The target is the NIF system FeS cluster assembly NifU C-terminal domain-containing protein from the Bacteroidota/Chlorobiota group.

Target sequence: MSENVSMTAAKDPGLRVQVEAALDTLRPYLEADGGSVRLVEITEEMVVELELLGACETCPMSSMTLRAGIEQAVKRSVPQINRVEAVNV

Starting antibody Fv, numbered sequentially along each chain: VH: EVQLVQSGAEVKKPGSSVKVSCKASGGTYTVLIDSWVRQAPGQGLEWMGGIIPKLELTNYAQKFQGRVTITADESTSTAYMELSSLRSEDTAVYYCARLFRQGDVTQYSWGQGTLVTVSS VL: NFMLTQPHSVSESPGKTVTISCTRSSGSIGSHYVYWYQQRPGSAPTTVIYRNDERPSGVPDRFSGSIDSSSNSASLTISGLKTEDEADYYCQSGGGPLTPPVFGGGTKLTVL

The predicted pose of the binder on its target:
Amino acid sequence: MSENVSMTAAKDPGLRVQVEAALDTLRPYLEADGGSVRLVEITEEMVVELELLGACETCPMSSMTLRAGIEQAVKRSVPQINRVEAVNV
Amino acid sequence: EVQLVQSGAEVKKPGSSVKVSCKASGGTYTVLIDSWVRQAPGQGLEWMGGIIPKLELTNYAQKFQGRVTITADESTSTAYMELSSLRSEDTAVYYCARLFRQGDVTQYSWGQGTLVTVSS
Amino acid sequence: NFMLTQPHSVSESPGKTVTISCTRSSGSIGSHYVYWYQQRPGSAPTTVIYRNDERPSGVPDRFSGSIDSSSNSASLTISGLKTEDEADYYCQSGGGPLTPPVFGGGTKLTVL
């Protein structure tokens, strides 16, 4: 289930914790390349905005494949999330 | 201690296929990627492709796209590489190289190599 | 991508120091981790440096790695050379889940 309509759910304090936990499961794979991610914001449209760091920041392939992998992992753990975006790429 | 053991040497005819296995034993670690690298006689190392077991994602070097298939069986800690439509220039030692994480260490371990000879 | 260029061969006397360069053709050498492998004749490669400058357990501290952004290169330095160091040495950039690896062409080290 996915909802594109803007809601006040972004004020849920547990939502950020759940998304961060999902990202933690992927960090070993990012760090293996010398990269990292930082959670910037979860918008009212339930879009997770990430900042890509290090090796993840500069690799065009990583922005497409990695975003899809991160998005699926996040949505599996936090079904409220509509998608994941990189804001600095 | 992580050790990678590959299947034995093979002699193949042109046009056939070969499937090389790579089994890990020892230690506790997280496998990040299973890679395959070959080395023709007197030549350098050539990456063929790899598989990311957690994501079941494969990535093949353009040169081998369509001829190589890489799979992994996590229950047996074994990865496989199959190369089809063999030619004499495919004569090489085939290595598995596994990127693993154990504590703070993230490095490659190499199998002993598998000689594949393609001759008429 | 890019290519990694290594000298084809280097030689040096026992007890001396040698540096093997690994120069990246485009993009920053610092974008991905660099690994160094030693390969003796008839043997599989073994890792002597991971993550630019770290040594696996069992690798002597006379092996060191470095990154130089101004020349866009990585270097493997071997001090106190021993005859047992005679081998081929390869650099690799990337090779993690997000970055297909690129190998240098290899450098034959002769210890005379």
């Amino acid at each position: 289930m996915s909802e594109n309509v803007s809601m006040t759910a972004a004020k849920d304090p547990g939502l950020r914790v759940q998304v961060e936990a999902a990202l933690d499961t992927l960090r070993p794979y990012l760090e293996a390349d010398g990269g990292s991610v930082r959670l910037v914001e979860i918008t009212e449209e339930m879009v997770v905005e990430l900042e890509l760091l290090g090796a993840c920041e500069t690799c065009p392939m990583s922005s497409m494949t990695l975003r899809a992998g991160i998005e699926q992992a996040v949505k599996r753990s936090v079904p409220q999330i509509n998608r994941v975006e990189a804001v600095n790429v | 201690e992580v050790q990678l053991v590959q299947s034995g040497a093979e002699v193949k005819k042109p046009g056939s296929s070969v499937k090389v296995s790579c089994k890990a034993s020892g230690g506790t670690y997280t496998v990040l990627i299973d890679s395959w690298v070959r080395q023709a006689p007197g030549q350098g190392l050539e990456w063929m492709g790899g598989i990311i077991p957690k994501l079941e994602l494969t990535n093949y070097a353009q040169k081998f796209q369509g001829r190589v298939t890489i799979t992994a069986d996590e229950s047996t800690s074994t990865a496989y590489m199959e190369l089809s439509s063999l030619r004499s220039e495919d004569t090489a030692v085939y290595y598995c190289a596994r990127l693993f994480r154990q504590g703070d260490v993230t490095q490659y371990s190499w199998g002993q190599g598998t000689l594949v000879t393609v001759s008429s | 991508n890019f290519m990694l260029t290594q000298p084809h061969s280097v030689s040096e006397s026992p007890g001396k120091t040698v540096t093997i360069s690994c120069t990246r053709s485009s993009g920053s050498i610092g974008s991905h981790y660099v690994y160094w492998y030693q390969q003796r004749p008839g043997s599989a490669p073994t890792t002597v440096i991971y993550r630019n400058d770290e040594r696996p357990s069992g690798v002597p501290d006379r092996f060191s790695g470095s990154i130089d952004s101004s020349s866009n290169s990585a270097s493997l330095t071997i001090s106190g050379l021993k005859t047992e160091d005679e081998a081929d040495y390869y650099c690799q950039s990337g090779g993690g889940p997000l970055t297909p690896p690129v190998f240098g062409g290899g450098t034959k080290l002769t210890v005379l």

All structures and binding outcomes here are computed, not measured.

## Design 1

Introducing light-chain Gly96Lys + Leu98Ala is predicted to impair binding relative to the start, which remains the working design. Both original residues hydrogen-bond to target Asp33 through their backbones, and Leu98 also rests against target Asp33, Cys56, Ser62 and Leu66. The variant has no reliable pose, so lost packing or reduced loop flexibility are only possible causes.

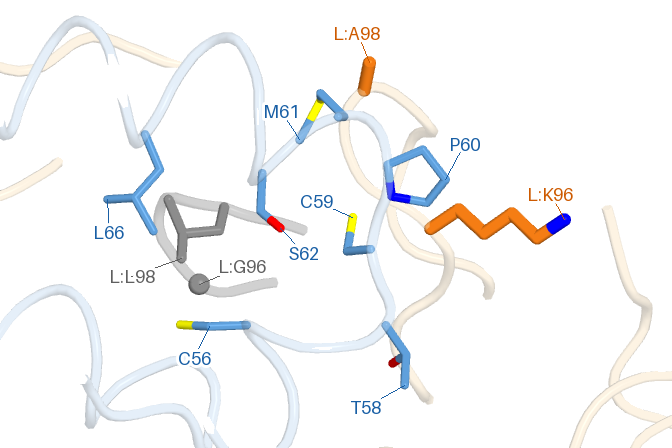
Light-chain Gly96Lys + Leu98Ala overlaid on the earlier pose, with old side chains gray, new ones orange, and target residues including Cys56, Ser62 and Leu66 blue. The close-ups each come from a single predicted structure, whose polar contacts are dashed; a bond that most other predictions lack is treated as absent in the text.

## Design 2

The heavy-chain Lys54Ile + light-chain Tyr33Lys variant is predicted to associate less readily than the working design. Before the swaps, the lysine lies against target Leu26 and Tyr29, and the tyrosine covers target Ala32, Asp33 and Gly34. Two contact patches change at once, and the variant cannot be placed confidently enough to tell which matters. Neither swap is kept.

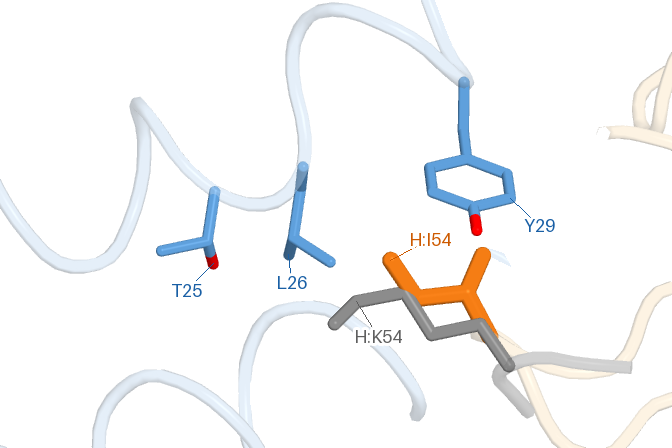
Heavy-chain Lys54Ile overlaid on the earlier pose beside target Thr25, Leu26 and Tyr29.

## Design 3

In predicted binding, heavy-chain Leu32Phe + Arg101Leu is about level with the working design, which stays. Phe32 only grazes target Tyr29, where leucine packed. Leu101 still meets target Pro28 but, being uncharged, loses the salt bridge to target Glu31. New packing may compensate: heavy-chain Val31 reaches target Pro28 and Tyr29, and heavy-chain Ile33 reaches that same tyrosine.

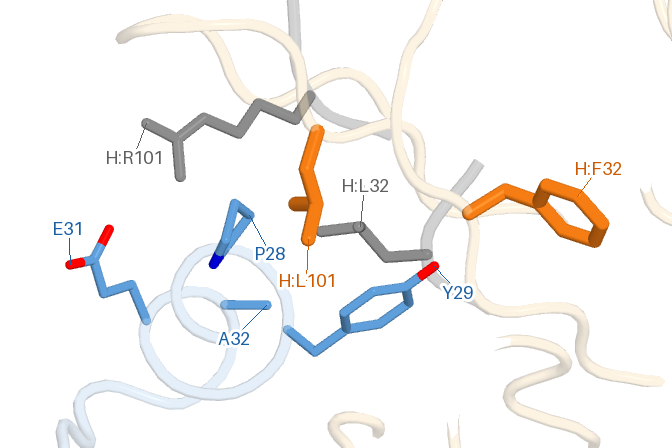
Heavy-chain Leu32Phe + Arg101Leu with target Pro28, Tyr29, Glu31 and Ala32.

## Design 4

Heavy-chain Pro53Ser + Thr58Ile is a predicted gain for binding and becomes the working design. Neither position touches the target steadily, before or after. Elsewhere, heavy-chain Leu55 gains target Leu26, light-chain Pro97 trades target Tyr29 for Leu66, and light-chain Leu98 adds a backbone hydrogen bond to target Ser62. The benefit looks indirect, perhaps from a reshaped CDR-H2 loop, and cannot be assigned to either swap.

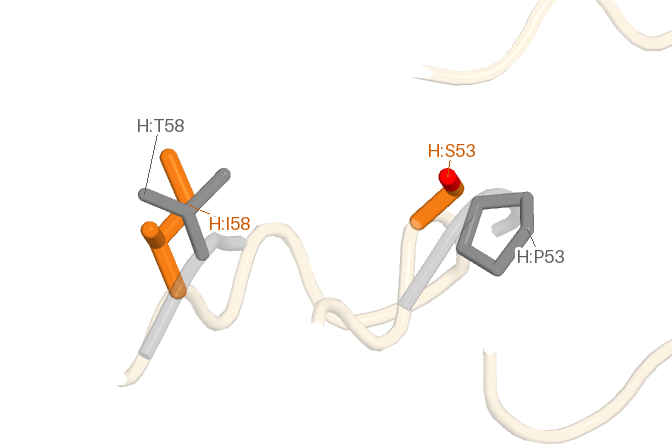
Heavy-chain Pro53Ser + Thr58Ile, with the old binder overlaid on the new pose and no target residue near enough to draw.

## Design 5

In the calculation, heavy-chain Leu57Trp + light-chain Leu98Tyr appears to compromise binding, and the pair is dropped. Trp57 loses leucine's contact with target Thr65. Tyr98 keeps target Leu66 and the backbone bond to Ser62 but no longer packs against Cys56 or Ser62. Heavy-chain Lys54 also loses target Leu26. The larger rings may fit these surfaces less well than branched leucine.

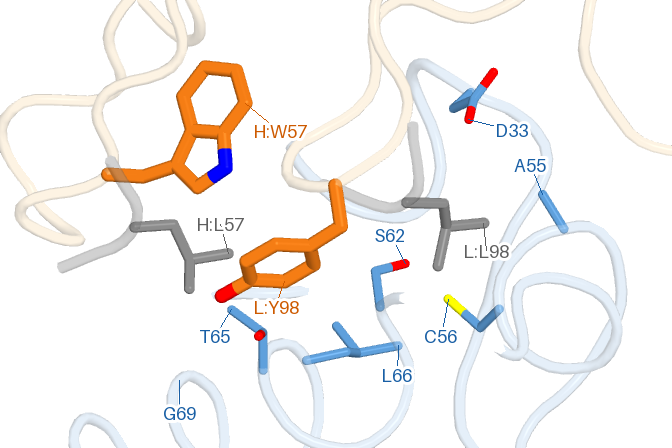
Heavy-chain Leu57Trp + light-chain Leu98Tyr with target Cys56, Ser62, Thr65 and Leu66.

## Design 6

Following heavy-chain Leu32Ile + light-chain His32Arg, the antibody is expected to bind about as strongly as before, and the working design stands. Isoleucine, a similar hydrophobe, preserves packing against target Pro28 and Tyr29. The histidine packs against and hydrogen-bonds to target Asp33, whereas arginine merely brushes it and target Ala55, Thr58 and Cys59. Light-chain Leu98 also loses packing with target Ser62. The contacts do not explain why these losses cost so little.

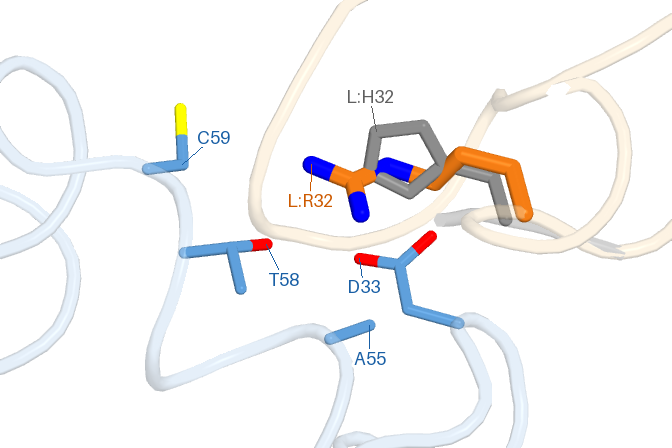
Light-chain His32Arg with target Asp33, Ala55, Thr58 and Cys59.

## Design 7

If heavy-chain Leu32Pro + light-chain Pro97Phe is introduced, predicted binding is severely impaired, so neither swap carries forward. In the working design, the leucine contacts target Pro28 and Tyr29, and the proline contacts target Leu30 and Leu66. No dependable pose emerges for the variant. Proline restricts the backbone, so adding one to CDR-H1 and removing one from CDR-L3 could distort either loop.

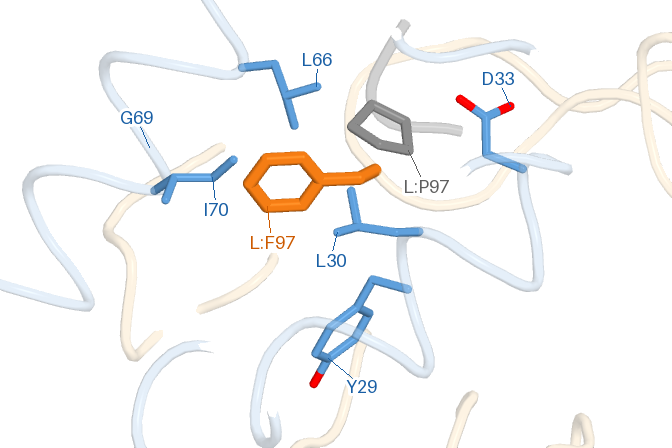
Light-chain Pro97Phe with target Tyr29, Leu30, Leu66 and Ile70.

## Design 8

With heavy-chain Lys54Pro + light-chain Gly96Ala, the antibody is modelled to associate less readily, and the working design stays. Lys54 lies along target Leu26 and Tyr29 and makes a backbone hydrogen bond to target Arg76. Proline only skims target Ala73 and Arg76. Ala96, like glycine, hardly meets target Asp33, while nearby light-chain Leu98 loses target Cys56. Lost CDR-H2 packing is a plausible cause, though not an isolated one.

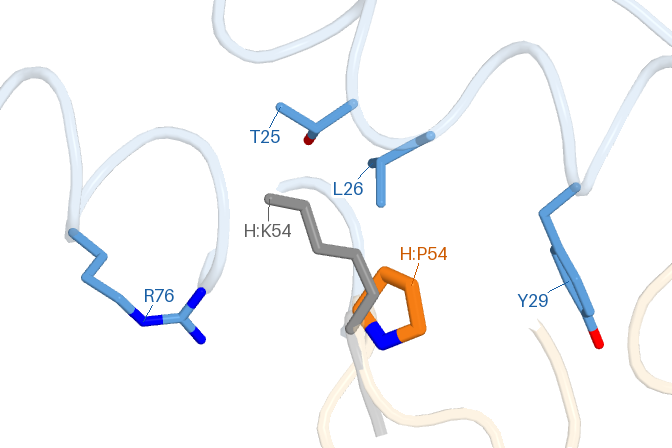
Heavy-chain Lys54Pro with target Leu26, Tyr29 and Arg76.

## Design 9

In predicted binding, heavy-chain Leu55Gln + light-chain Ser31Glu is a large step backward and is discarded. Leu55 occupies a nonpolar patch of target Leu26, Gly69 and Ile70, while Ser31 lightly touches target Asp33 and Ala55. The variant's pose is uncertain. Polar glutamine may suit that patch poorly, and glutamate may repel the target's aspartate.

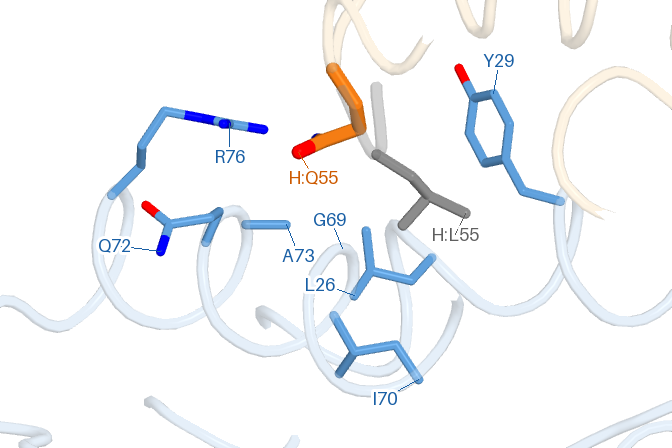
Heavy-chain Leu55Gln overlaid on the earlier pose near target Leu26, Gly69 and Ile70.

## Design 10

Heavy-chain Lys54Ile + Leu57Asn is a computed loss for binding and is not kept. Ile54 retains lysine's packing against target Leu26 and Tyr29 and its backbone bond to target Arg76. Polar Asn57 scarcely reaches target Thr65, where leucine packed, and heavy-chain Leu55 loses target Leu26. This suggests poorer nonpolar packing along CDR-H2, to which either swap could contribute.

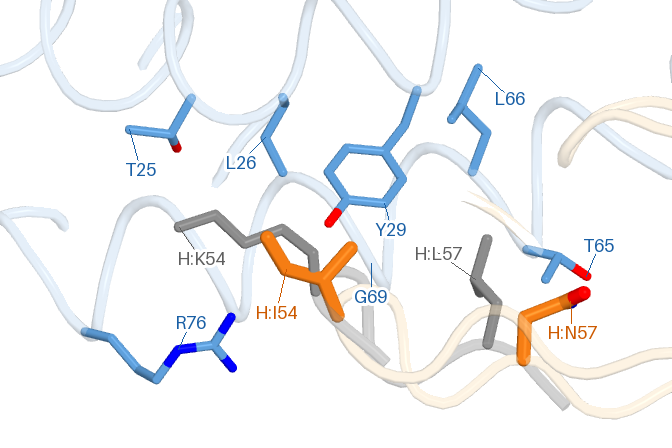
Heavy-chain Lys54Ile + Leu57Asn with target Leu26, Tyr29, Thr65 and Arg76.

## Design 11

As modelled, heavy-chain Leu55Trp + Arg101Tyr appears to weaken binding, leaving the working design unchanged. Tyr101 meets target Pro28 as arginine does. Trp55 keeps target Leu26 but exchanges Gly69 and Ile70 for Tyr29 and Ala73. Heavy-chain Lys54 loses target Leu26 and Tyr29, and light-chain Pro97 moves from target Leu66 to Tyr29. The bulky indole may be crowding out its neighbour.

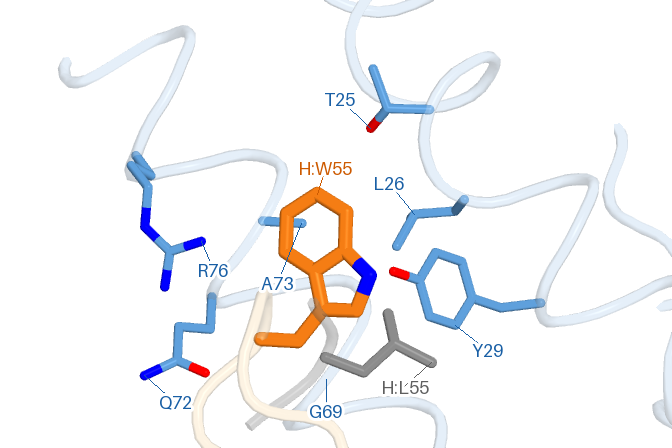
Heavy-chain Leu55Trp with target Leu26, Tyr29, Gly69 and Ala73.

## Design 12

Following light-chain Tyr33Phe + Leu98Ser, the antibody is predicted to bind more strongly and becomes the working design. Phe33 loses target Ala32, keeps Asp33 and Gly34, and adds a backbone-to-backbone hydrogen bond with Asp33. Ser98 gives up leucine's packing against target Cys56, Ser62 and Leu66 but retains the backbone bond to Ser62. It also contacts target Cys59 and hydrogen-bonds to Asp33 and the Ala55 backbone. Light-chain Pro97 regains target Tyr29. The pair's new polar bonds may outweigh the lost packing.

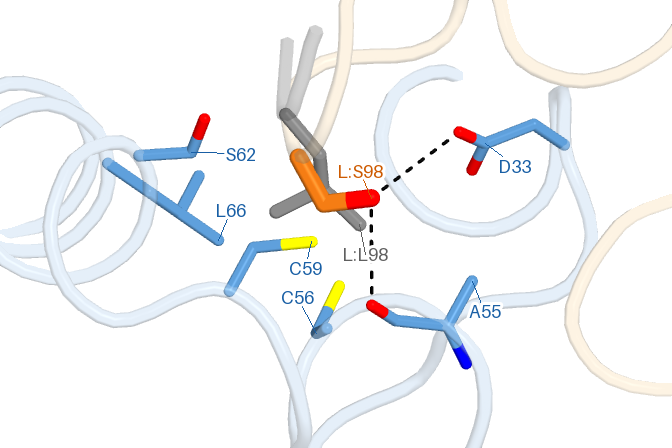
Light-chain Leu98Ser with target Asp33, Ala55, Cys59 and Ser62.

## Design 13

Introducing light-chain Gly95Val + Ser98Leu improves predicted binding, and both swaps enter the working design. Val95 packs against target Asp33, which glycine hardly reaches. Leu98, the starting residue, replaces serine's hydrogen bonds with a backbone bond to target Asp33 and lies against Asp33, Cys59 and Met61.

The pose shifts. Heavy-chain Thr30 gains target Tyr29, and heavy-chain Leu32 and Ile33 gain target Ala32. Heavy-chain Leu55 and Leu99 lose target Gly69 and Ala32, respectively, and heavy-chain Glu56 loses its salt bridge to target Arg76. Closer packing around target Ala32 and Asp33 may explain the gain.

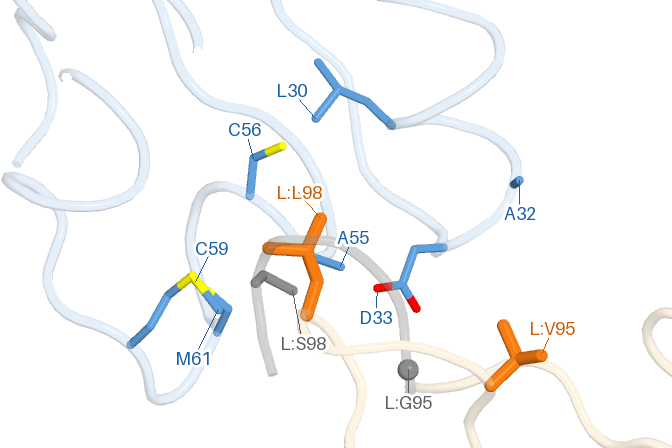
Light-chain Gly95Val + Ser98Leu with target Ala32, Asp33, Cys59 and Met61.

## Design 14

The light-chain Leu98Lys + Thr99Tyr variant is expected to associate less readily than the working design and is set aside. Both positions lose their hydrogen bonds to target Asp33. Lys98 instead bonds to the backbones of target Leu30 and Gly34 and touches Leu66. Tyr99 covers target Ala55, Cys56 and Ser62 and bonds to the Cys56 backbone.

The three heavy-chain contacts lost in design 13 return, but heavy-chain Ile33 and Ile52 lose target Asp33, and heavy-chain Leu57 loses target Met61. The new contacts apparently cannot make up for releasing the aspartate.

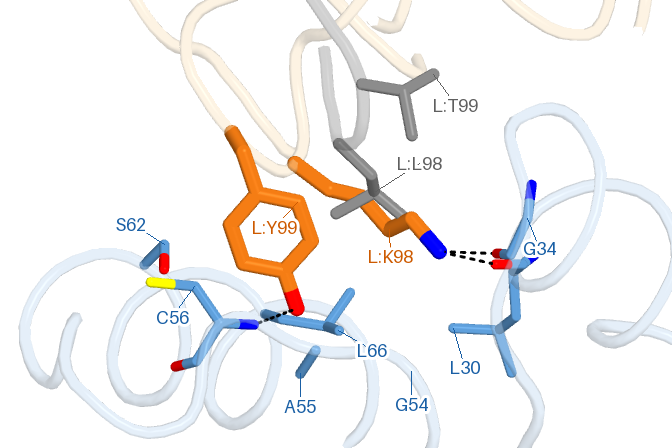
Light-chain Leu98Lys + Thr99Tyr with target Leu30, Gly34, Cys56 and Leu66.

## Design 15

In predicted binding, heavy-chain Arg101Tyr + light-chain Leu98Asn is a step backward and is not carried forward. Tyr101 loses arginine's faint contact with target Pro28. Asn98 touches target Leu66 in place of Asp33, Cys59 and Met61. Heavy-chain Leu55 and Leu99 regain target Gly69 and Ala32, and light-chain Tyr35 bonds to that alanine's backbone. However, heavy-chain Ile33 loses target Ala32 and Asp33, and heavy-chain Ile52 also leaves the aspartate, again suggesting that enclosing it matters.

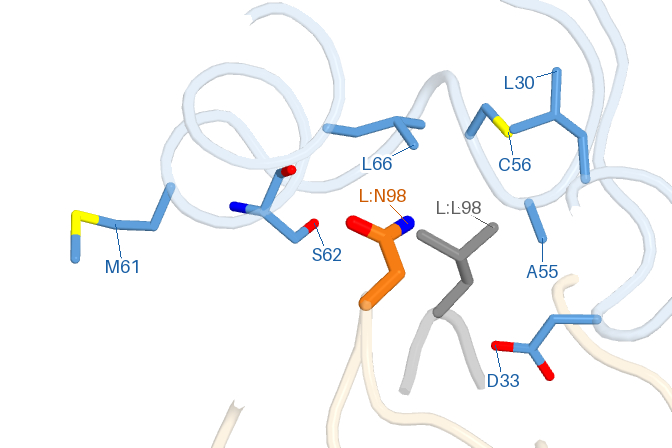
Light-chain Leu98Asn with target Asp33, Met61 and Leu66.

## Overall ranking

Design 13 ranks highest, with predicted binding far better than the start and a moderately confident interface. It differs from the start by heavy-chain Pro53Ser + Thr58Ile and light-chain Tyr33Phe + Gly95Val.

Final sequence: VH: EVQLVQSGAEVKKPGSSVKVSCKASGGTYTVLIDSWVRQAPGQGLEWMGGIISKLELINYAQKFQGRVTITADESTSTAYMELSSLRSEDTAVYYCARLFRQGDVTQYSWGQGTLVTVSS VL: NFMLTQPHSVSESPGKTVTISCTRSSGSIGSHFVYWYQQRPGSAPTTVIYRNDERPSGVPDRFSGSIDSSSNSASLTISGLKTEDEADYYCQSGVGPLTPPVFGGGTKLTVL

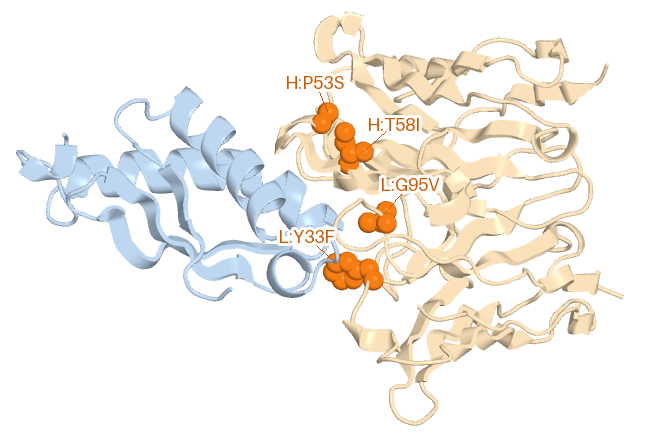
The whole final complex, with the target pale blue, the binder pale orange and side chains that differ from the start as orange spheres.

## What the target wants

The predictions favor surrounding target Asp33 with hydrogen bonds and close packing. Light-chain Thr99 and the backbones of light-chain Gly96 and Leu98 supply the bonds. Light-chain Val95 and Leu98 and heavy-chain Ile33 and Ile52 supply the packing, with light-chain Phe33 alongside on target Gly34.

They also favor medium-sized aliphatic side chains against the target's helices: heavy-chain Leu32 on target Pro28, Tyr29 and Ala32, heavy-chain Leu55 on target Leu26, Leu30 and Ile70, and heavy-chain Leu57 on target Thr65 and Leu66. Heavy-chain position 54 appears to need enough hydrocarbon to reach target Leu26 and Tyr29, as lysine has. Heavy-chain Ser53 and Ile58 are favored together despite making no steady contact.

Because every swap comes paired, the cautions are tentative. Leucine and serine at light-chain 98 each appear in an improved design, whereas alanine, tyrosine, lysine and asparagine appear only in poorer ones. The predictions also argue against tryptophan or polar amides at heavy-chain 55 and 57, proline at heavy-chain 32 or 54, phenylalanine at light-chain 97, and new contacts made at the expense of target Asp33.